Client: Which surface of the target does this nanobody cover?

Consultant: It covers a helical face, rich in aromatic and aliphatic side chains, on a DUF4296 domain-containing protein from Bacteroidota. Every structure and binding verdict here comes from computation rather than measurement.

Client: The target sequence is: MLKQLISISLIVVLSTACSFKKQTAEISPDSVFTEDSMKLLLIDFYLTEASLRQLERSGKDVSLHSVHYYDLMLEKYNCDTSKITRSYQYWSRQPEKLQQLTNQALDSLIIMETILQDKK

The starting nanobody, numbered sequentially rather than by an antibody scheme, is: QVQLVETGGGLVQPGGSLKLSCAASGSNLRVLGEGWYRQAPGKQRELVATMIFVGLGNSEDSVKGRFTISRDNAKNTVYLQMNSLKPEDTAVYYCNAIYTNNDVNDYWGQGTQVTVSS

Folding the sequences together gives this model.
């Protein structure tokens, strides 16, 4: 009686927990961008978005130019889209940190814009 | 408040195609990432494809070569083009998005049913 109840409970718990954990929890911190690198990536993304928006206003083909800009970004960080995707998935599980990084990236762009407007 | 609305699900035969849409309500959305997930009956929700920022799309290995994520930036709409559909692709498909306009929060759509059956 007790042996059968233990066996049934064990099977149900193991099958559910193992499947879910294995699918969603396998991102190693060594396989993603650090906080500092993620901030730099966000800065570059915002600059790329601004450039693509300017091309769109000029009537140019945004989709062709976006491929080029994102290829340059991958080359700069010596990475592929999989690393960016893993980094996004990893850091999106830490929303307070991600919020901090996005705010810092935006603040950096504001400072850069101010410096450029102050050219002598 | 952002709302995500999926459309384009339905019944299709094996080998067929569908294109899902996920429209985001709101203006001046600063997109960090968007994703398509699916959940088959009795299974866990799984990631299918990701769009990072507004141009870096990636499909997961189980659907690579058959499913493609894309985006219309003017409409704030993300798409999932599904080709060569198989019965194992039958699931409810959800879109998800993270924006950085205020707080970084997940937004989820209500889901759209995709059924692949002969």
């Amino acid at each position: 009686m007790l042996k059968q109840l233990i066996s049934i409970s064990l099977i149900v718990v193991l099958s559910t927990a193992c499947s879910f954990k294995k699918q969603t929890a396998e991102i190693s911190p060594d396989s993603v961008f650090t906080e500092d690198s993620m901030k730099l990536l966000l800065i570059d993304f915002y600059l790329t978005e601004a450039s693509l928006r300017q091309l769109e206003r000029s009537g140019k083909d945004v989709s062709l130019h976006s491929v080029h800009y994102y290829d340059l970004m991958l080359e700069k960080y010596n990475c592929d889209t999989s690393k960016i995707t893993r980094s996004y998935q990893y850091w999106s599980r830490q929303p307070e940190k991600l919020q901090q990084l996005t705010n810092q990236a935006l603040d950096s762009l504001i400072i850069m814009e101010t410096i450029l407007q102050d050219k002598k | 408040q952002v709302q995500l609305v999926e459309t384009g699900g339905g019944l299709v035969q094996p080998g067929g195609s569908l294109k899902l849409s996920c429209a985001a309500s709101g203006s001046n959305l600063r997109v960090l990432g968007e994703g398509w997930y699916r959940q088959a009956p009795g299974k866990q929700r799984e990631l299918v494809a990701t769009m990072i920022f507004v141009g870096l799309g990636n499909s997961e290995d189980s659907v690579k070569g058959r499913f493609t994520i894309s985006r219309d930036n003017a409409k704030n709409t993300v798409y999932l083009q599904m080709n060569s559909l198989k019965p194992e692709d039958t699931a409810v498909y959800y879109c998800n998005a993270i924006y950085t306009n205020n707080d970084v929060n997940d937004y989820w759509g209500q889901g759209t049913q995709v059924t692949v059956s002969s």

With that as the baseline, what do G33L, T50N and I52V do?

Consultant: The variant ranks about level, so the baseline stays. Binder L33 trades glycine's backbone hydrogen bond to target Y88 for packing on T85 and Y88, while the new CDR2 side chains only graze the target in a shifted pose. Gains and losses may cancel.

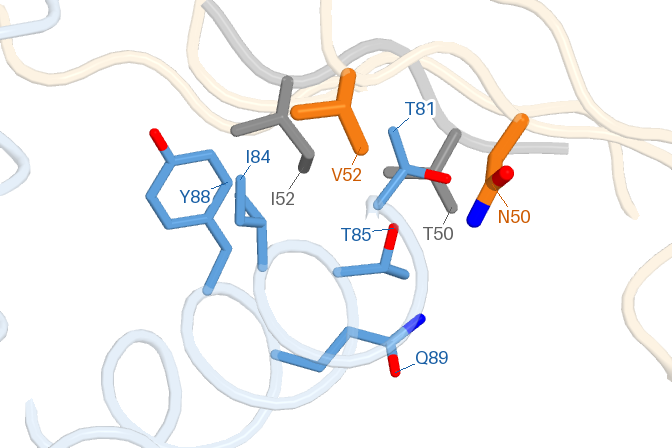
I52V and T50N near target T85 and Y88, with old side chains gray, new ones orange and target residues blue. In every panel, a dashed line is a polar contact in that particular model; the text counts only contacts that most of the models share.

Client: What about L32F, G33Y, T50V and N102L?

Consultant: This ranks lower. Binder L32, G33 and T50 all meet target Y88 in the baseline, so two added rings may crowd that spot. The variant has no reliable pose to confirm it.

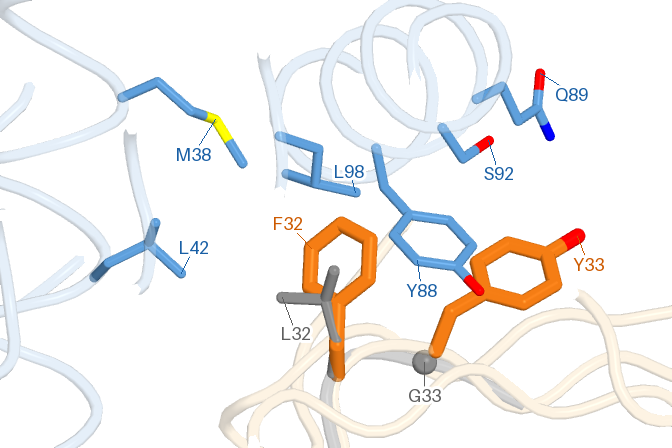
L32F and G33Y laid onto the baseline pose, near target L42, Y88 and L98.

Client: And T50L, I52T and F53L?

Consultant: The calculation disfavors them, and the binder's placement becomes uncertain. Baseline I52 lies against target I84 and Y88, and binder F53 against target L41 and F45. Adding polarity and removing a ring plausibly suit this greasy patch poorly.

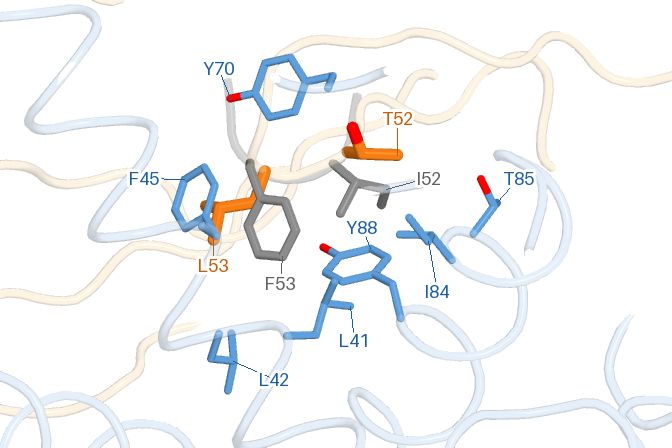
F53L and I52T laid onto the baseline pose, near target L41, F45 and Y88.

Client: How do F53A, N58H, N96Q and I98A fare?

Consultant: They rank lower, without a dependable pose. The alanines would remove most of the binder's F53 packing on target L41 and F45, and its I98 packing on target Y88 and S92, though no mutation is isolated.

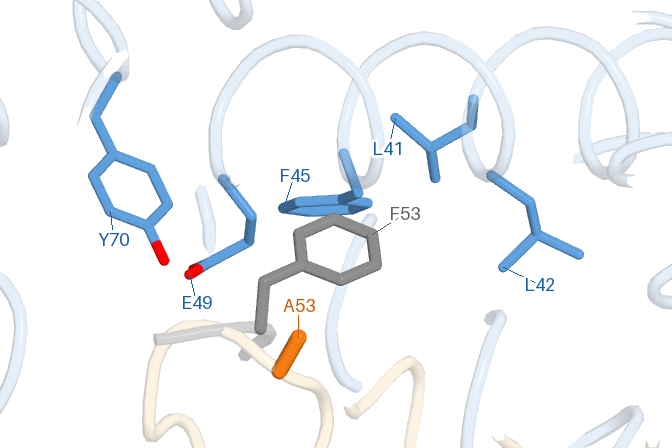
F53A beside target L41, L42 and F45.

Client: What happens with I52V, T100F, N102R and D103N?

Consultant: The variant ranks far higher and becomes the baseline. In CDR3, F100 gives up threonine's hydrogen bond to target Y46 but spreads across L42, Y46, T102 and L106. Binder R102, whose predecessor only brushes target Q99, lies along L106 and forms a salt bridge with D107. Binder V52 packs against target T85 and Y88, while binder N103 stays peripheral. Hydrophobic burial and charge pairing probably drive the gain, but the pose shifts and all four mutations share the result.

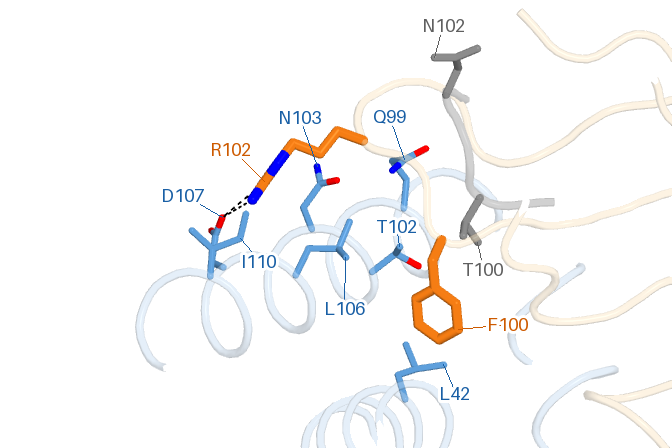
T100F and N102R among target L42, T102, L106 and D107.

Client: What of L32M, G33L, N101L and N103S?

Consultant: These rank far lower. Binder L32 touches target L42, F45 and Y88, whereas methionine keeps only F45. Binder position 101 loses its backbone hydrogen bond to target Q99, and as the pose moves, binder T50 loses target Y88 and Q89. The damage appears distributed.

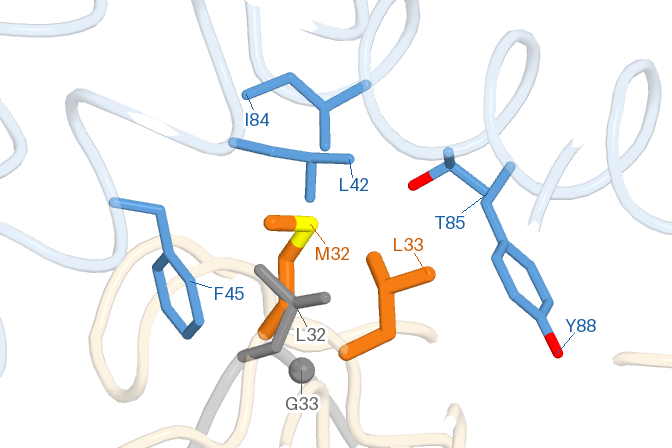
L32M and G33L near target L42, F45 and Y88, with the old binder laid onto the new pose.

Client: And G55V, L56Y and N101S?

Consultant: The calculation favors this set, which carries forward. Binder V55 rests on target Y70, which glycine hardly reaches. Binder Y56 keeps leucine's contacts with target T81 and I84, adds Y70 and L74, and hydrogen bonds to the Y70 backbone. Fuller CDR2 packing seems to outweigh the backbone bond to target Q99 lost at binder position 101.

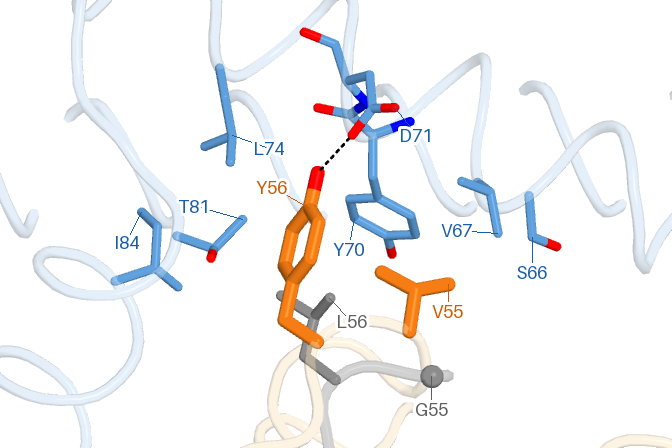
L56Y and G55V against target Y70, L74, T81 and I84.

Client: How about R30H, G33S, F53I and Y56F?

Consultant: They are strongly disfavored, and no trustworthy pose emerges. Baseline F53 nestles among target L41, F45, M73 and I84, while binder R30 lies along target F45, Y46, E49 and R53. Losing that ring, that long side chain or the binder's Y56 hydroxyl could each contribute.

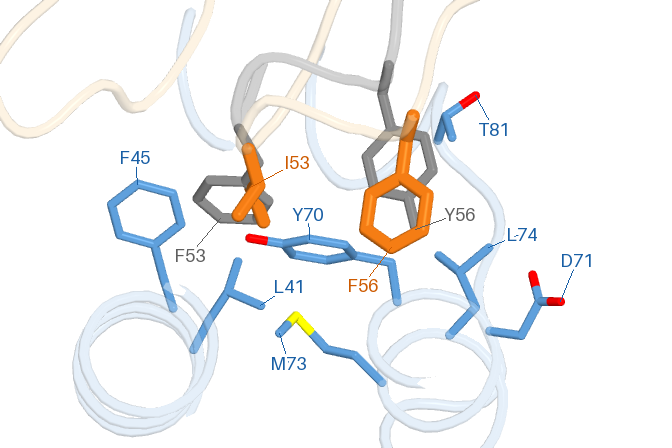
F53I and Y56F near target L41, F45, Y70 and M73.

Client: What do F53Y, Y56F, N96S and I98Y give?

Consultant: A much lower rank, with the placement unresolved. Binder Y53 would bring a hydroxyl into a hydrophobic pocket, while binder F56 has none to offer the target's Y70 backbone. Both explanations are tentative.

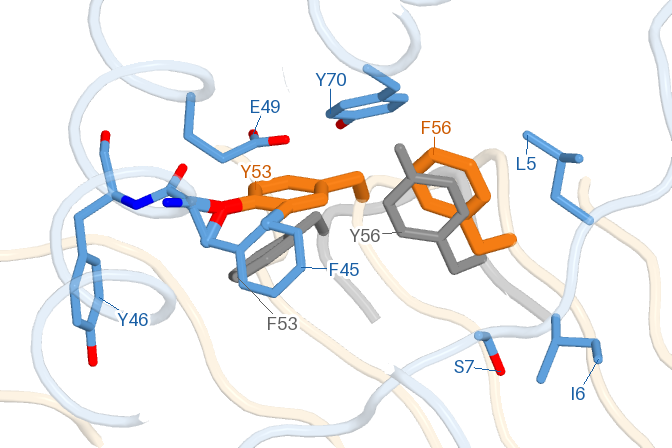
F53Y and Y56F with target F45, Y46, E49 and Y70.

Client: And G33F alone?

Consultant: It ranks lower. The ring packs against target I84, T85 and Y88, but the backbone hydrogen bond to Y88 disappears. The pose shifts, separating binder L32 from target L42 and binder L47 from target Q89. Bulk here apparently changes how the nanobody seats.

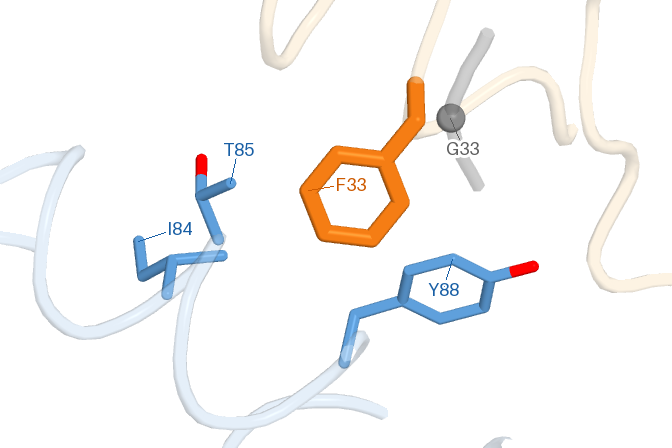
G33F beside target I84, T85 and Y88.

Client: What about L32Q alone?

Consultant: The calculation disfavors it. Leucine contacts target L42 and F45; glutamine keeps L42, loses F45 and hydrogen bonds to Y88 and T102. Meanwhile binder G33 loses its bond to target Y88. The new polar bonds probably fail to repay the cost of burying an amide.

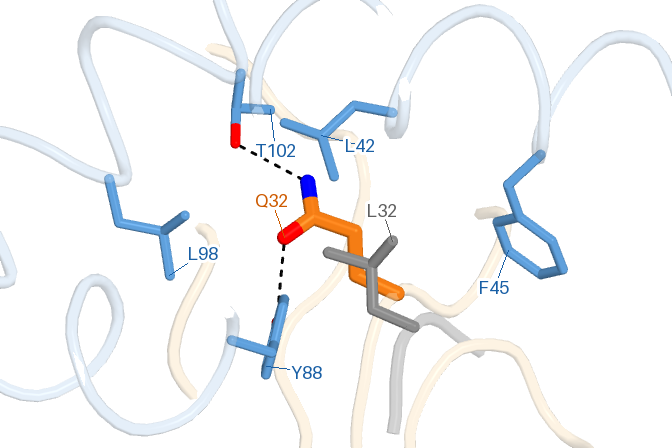
L32Q among target L42, F45, Y88 and T102.

Client: How do L29N, G33L, Y56G and I98N compare?

Consultant: They rank far below the baseline. Binder G56 abandons all of tyrosine's contacts with target Y70, L74, T81 and I84, a likely major cost. Binder L33 also lacks the backbone bond to target Y88, while binder positions 29 and 98 have little contact to lose.

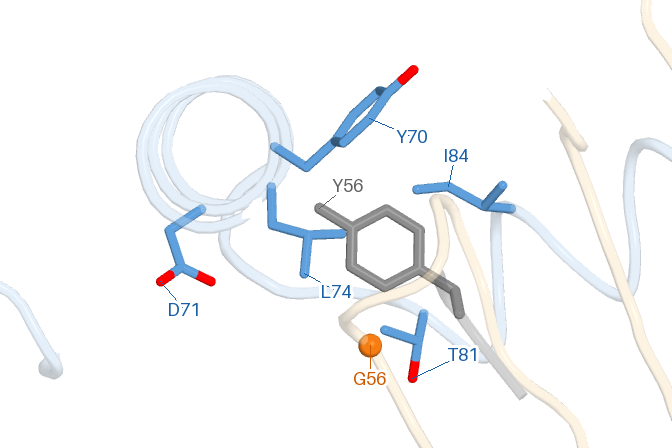
Y56G beside target Y70, L74, T81 and I84.

Client: And N28A, R30E, L32I and V104I?

Consultant: This variant is disfavored. Binder E30 replaces a like-charge approach to target R53 with a salt bridge, but gives up arginine's packing on F45 and Y46. Binder A28 loses a backbone bond to target R53, and binder I32 and I104 lose target L42 and Q99, respectively. Better charge matching seems insufficient to cover those losses.

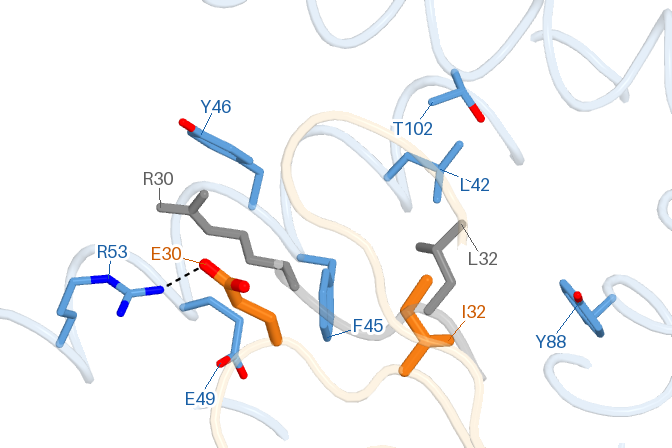
R30E and L32I near target L42, F45, E49 and R53.

Client: What does V54R do?

Consultant: It ranks higher and joins the baseline. Valine only skims target E49, whereas arginine reaches it with a salt bridge. The mutation stands alone, so it earns the credit, most likely through that charge pair, despite some packing lost elsewhere.

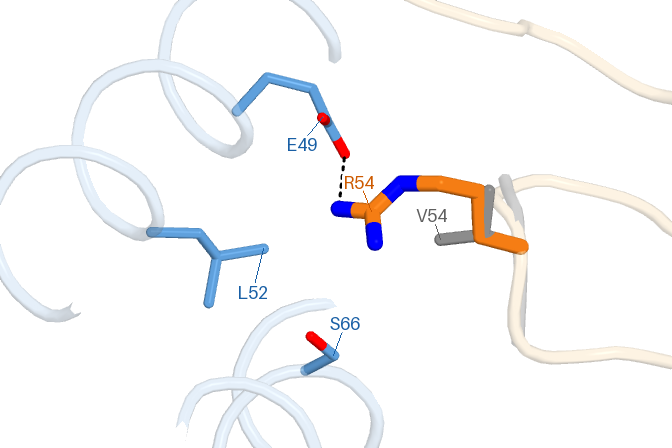
V54R near target E49, L52 and S66.

Client: What about V52Y, V55F and R102N?

Consultant: The calculation strongly disfavors them and yields no credible pose. Baseline V52 fits against target I84 and Y88, and binder V55 against target S66, V67 and Y70, where rings may be too large. Asparagine also cannot keep the salt bridge to target D107.

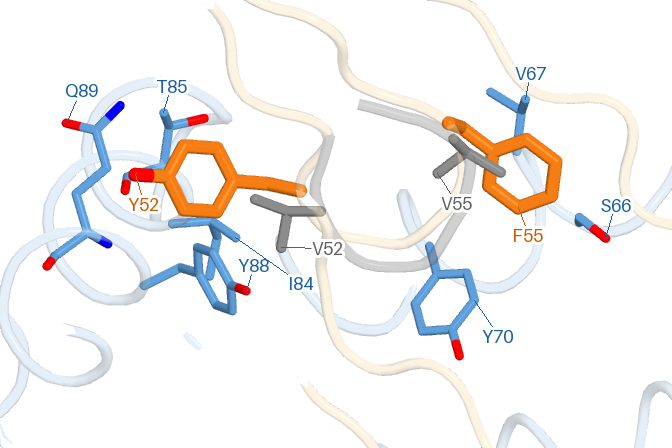
V55F and V52Y laid onto the baseline pose, near target V67, Y70, I84 and Y88.

Client: And V31P, R54Y and F100Y?

Consultant: Together they rank lower. Binder Y54 exchanges the salt bridge to target E49 for a hydrogen bond and packing. Binder Y100 loses target L42, F45, A105 and L109, perhaps because its hydroxyl resists burial. Binder P31, like valine, only brushes target F45.

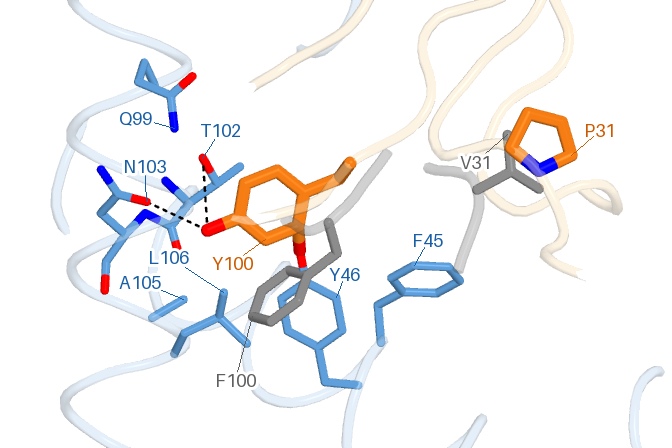
F100Y and V31P near target F45, Y46, T102 and L106.

Client: Which design is best overall?

Consultant: The one carrying I52V, V54R, G55V, L56Y, T100F, N101S, N102R and D103N. It ranks far higher than the start, with a confidently predicted interface.

Its sequence is: QVQLVETGGGLVQPGGSLKLSCAASGSNLRVLGEGWYRQAPGKQRELVATMVFRVYGNSEDSVKGRFTISRDNAKNTVYLQMNSLKPEDTAVYYCNAIYFSRNVNDYWGQGTQVTVSS

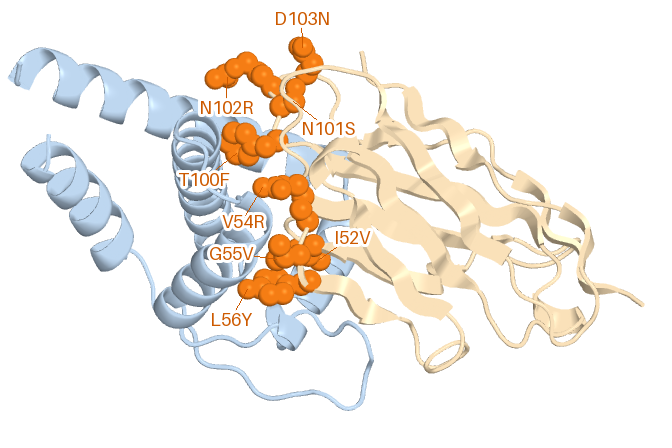
The final complex, with the target pale blue, the binder pale orange and side chains that differ from the start as orange spheres.

Client: So what does this target want from a binder?

Consultant: The predictions favor a hydrophobic center edged with charge pairs. Binder F53 covers the target patch around L41, F45 and M73, and binder F100 the one around L42, Y46 and L106. Binder Y56 supplies both a ring and hydrogen bonds near target Y70 and D71. Arginines at binder positions 54 and 102 pair with target E49 and D107, while the CDR3 backbone hydrogen bonds to target Q99.

Between these, the predictions favor binder leucine at 32, compact valines at 52 and 55, and glycine at 33, whose backbone bonds to target Y88. They disfavor glutamine at binder position 32 and phenylalanine at 33. Less certainly, because those mutations come in groups, they also argue against enlarging the valines, removing the aromatic anchors or adding hydroxyls to the two anchoring phenylalanines.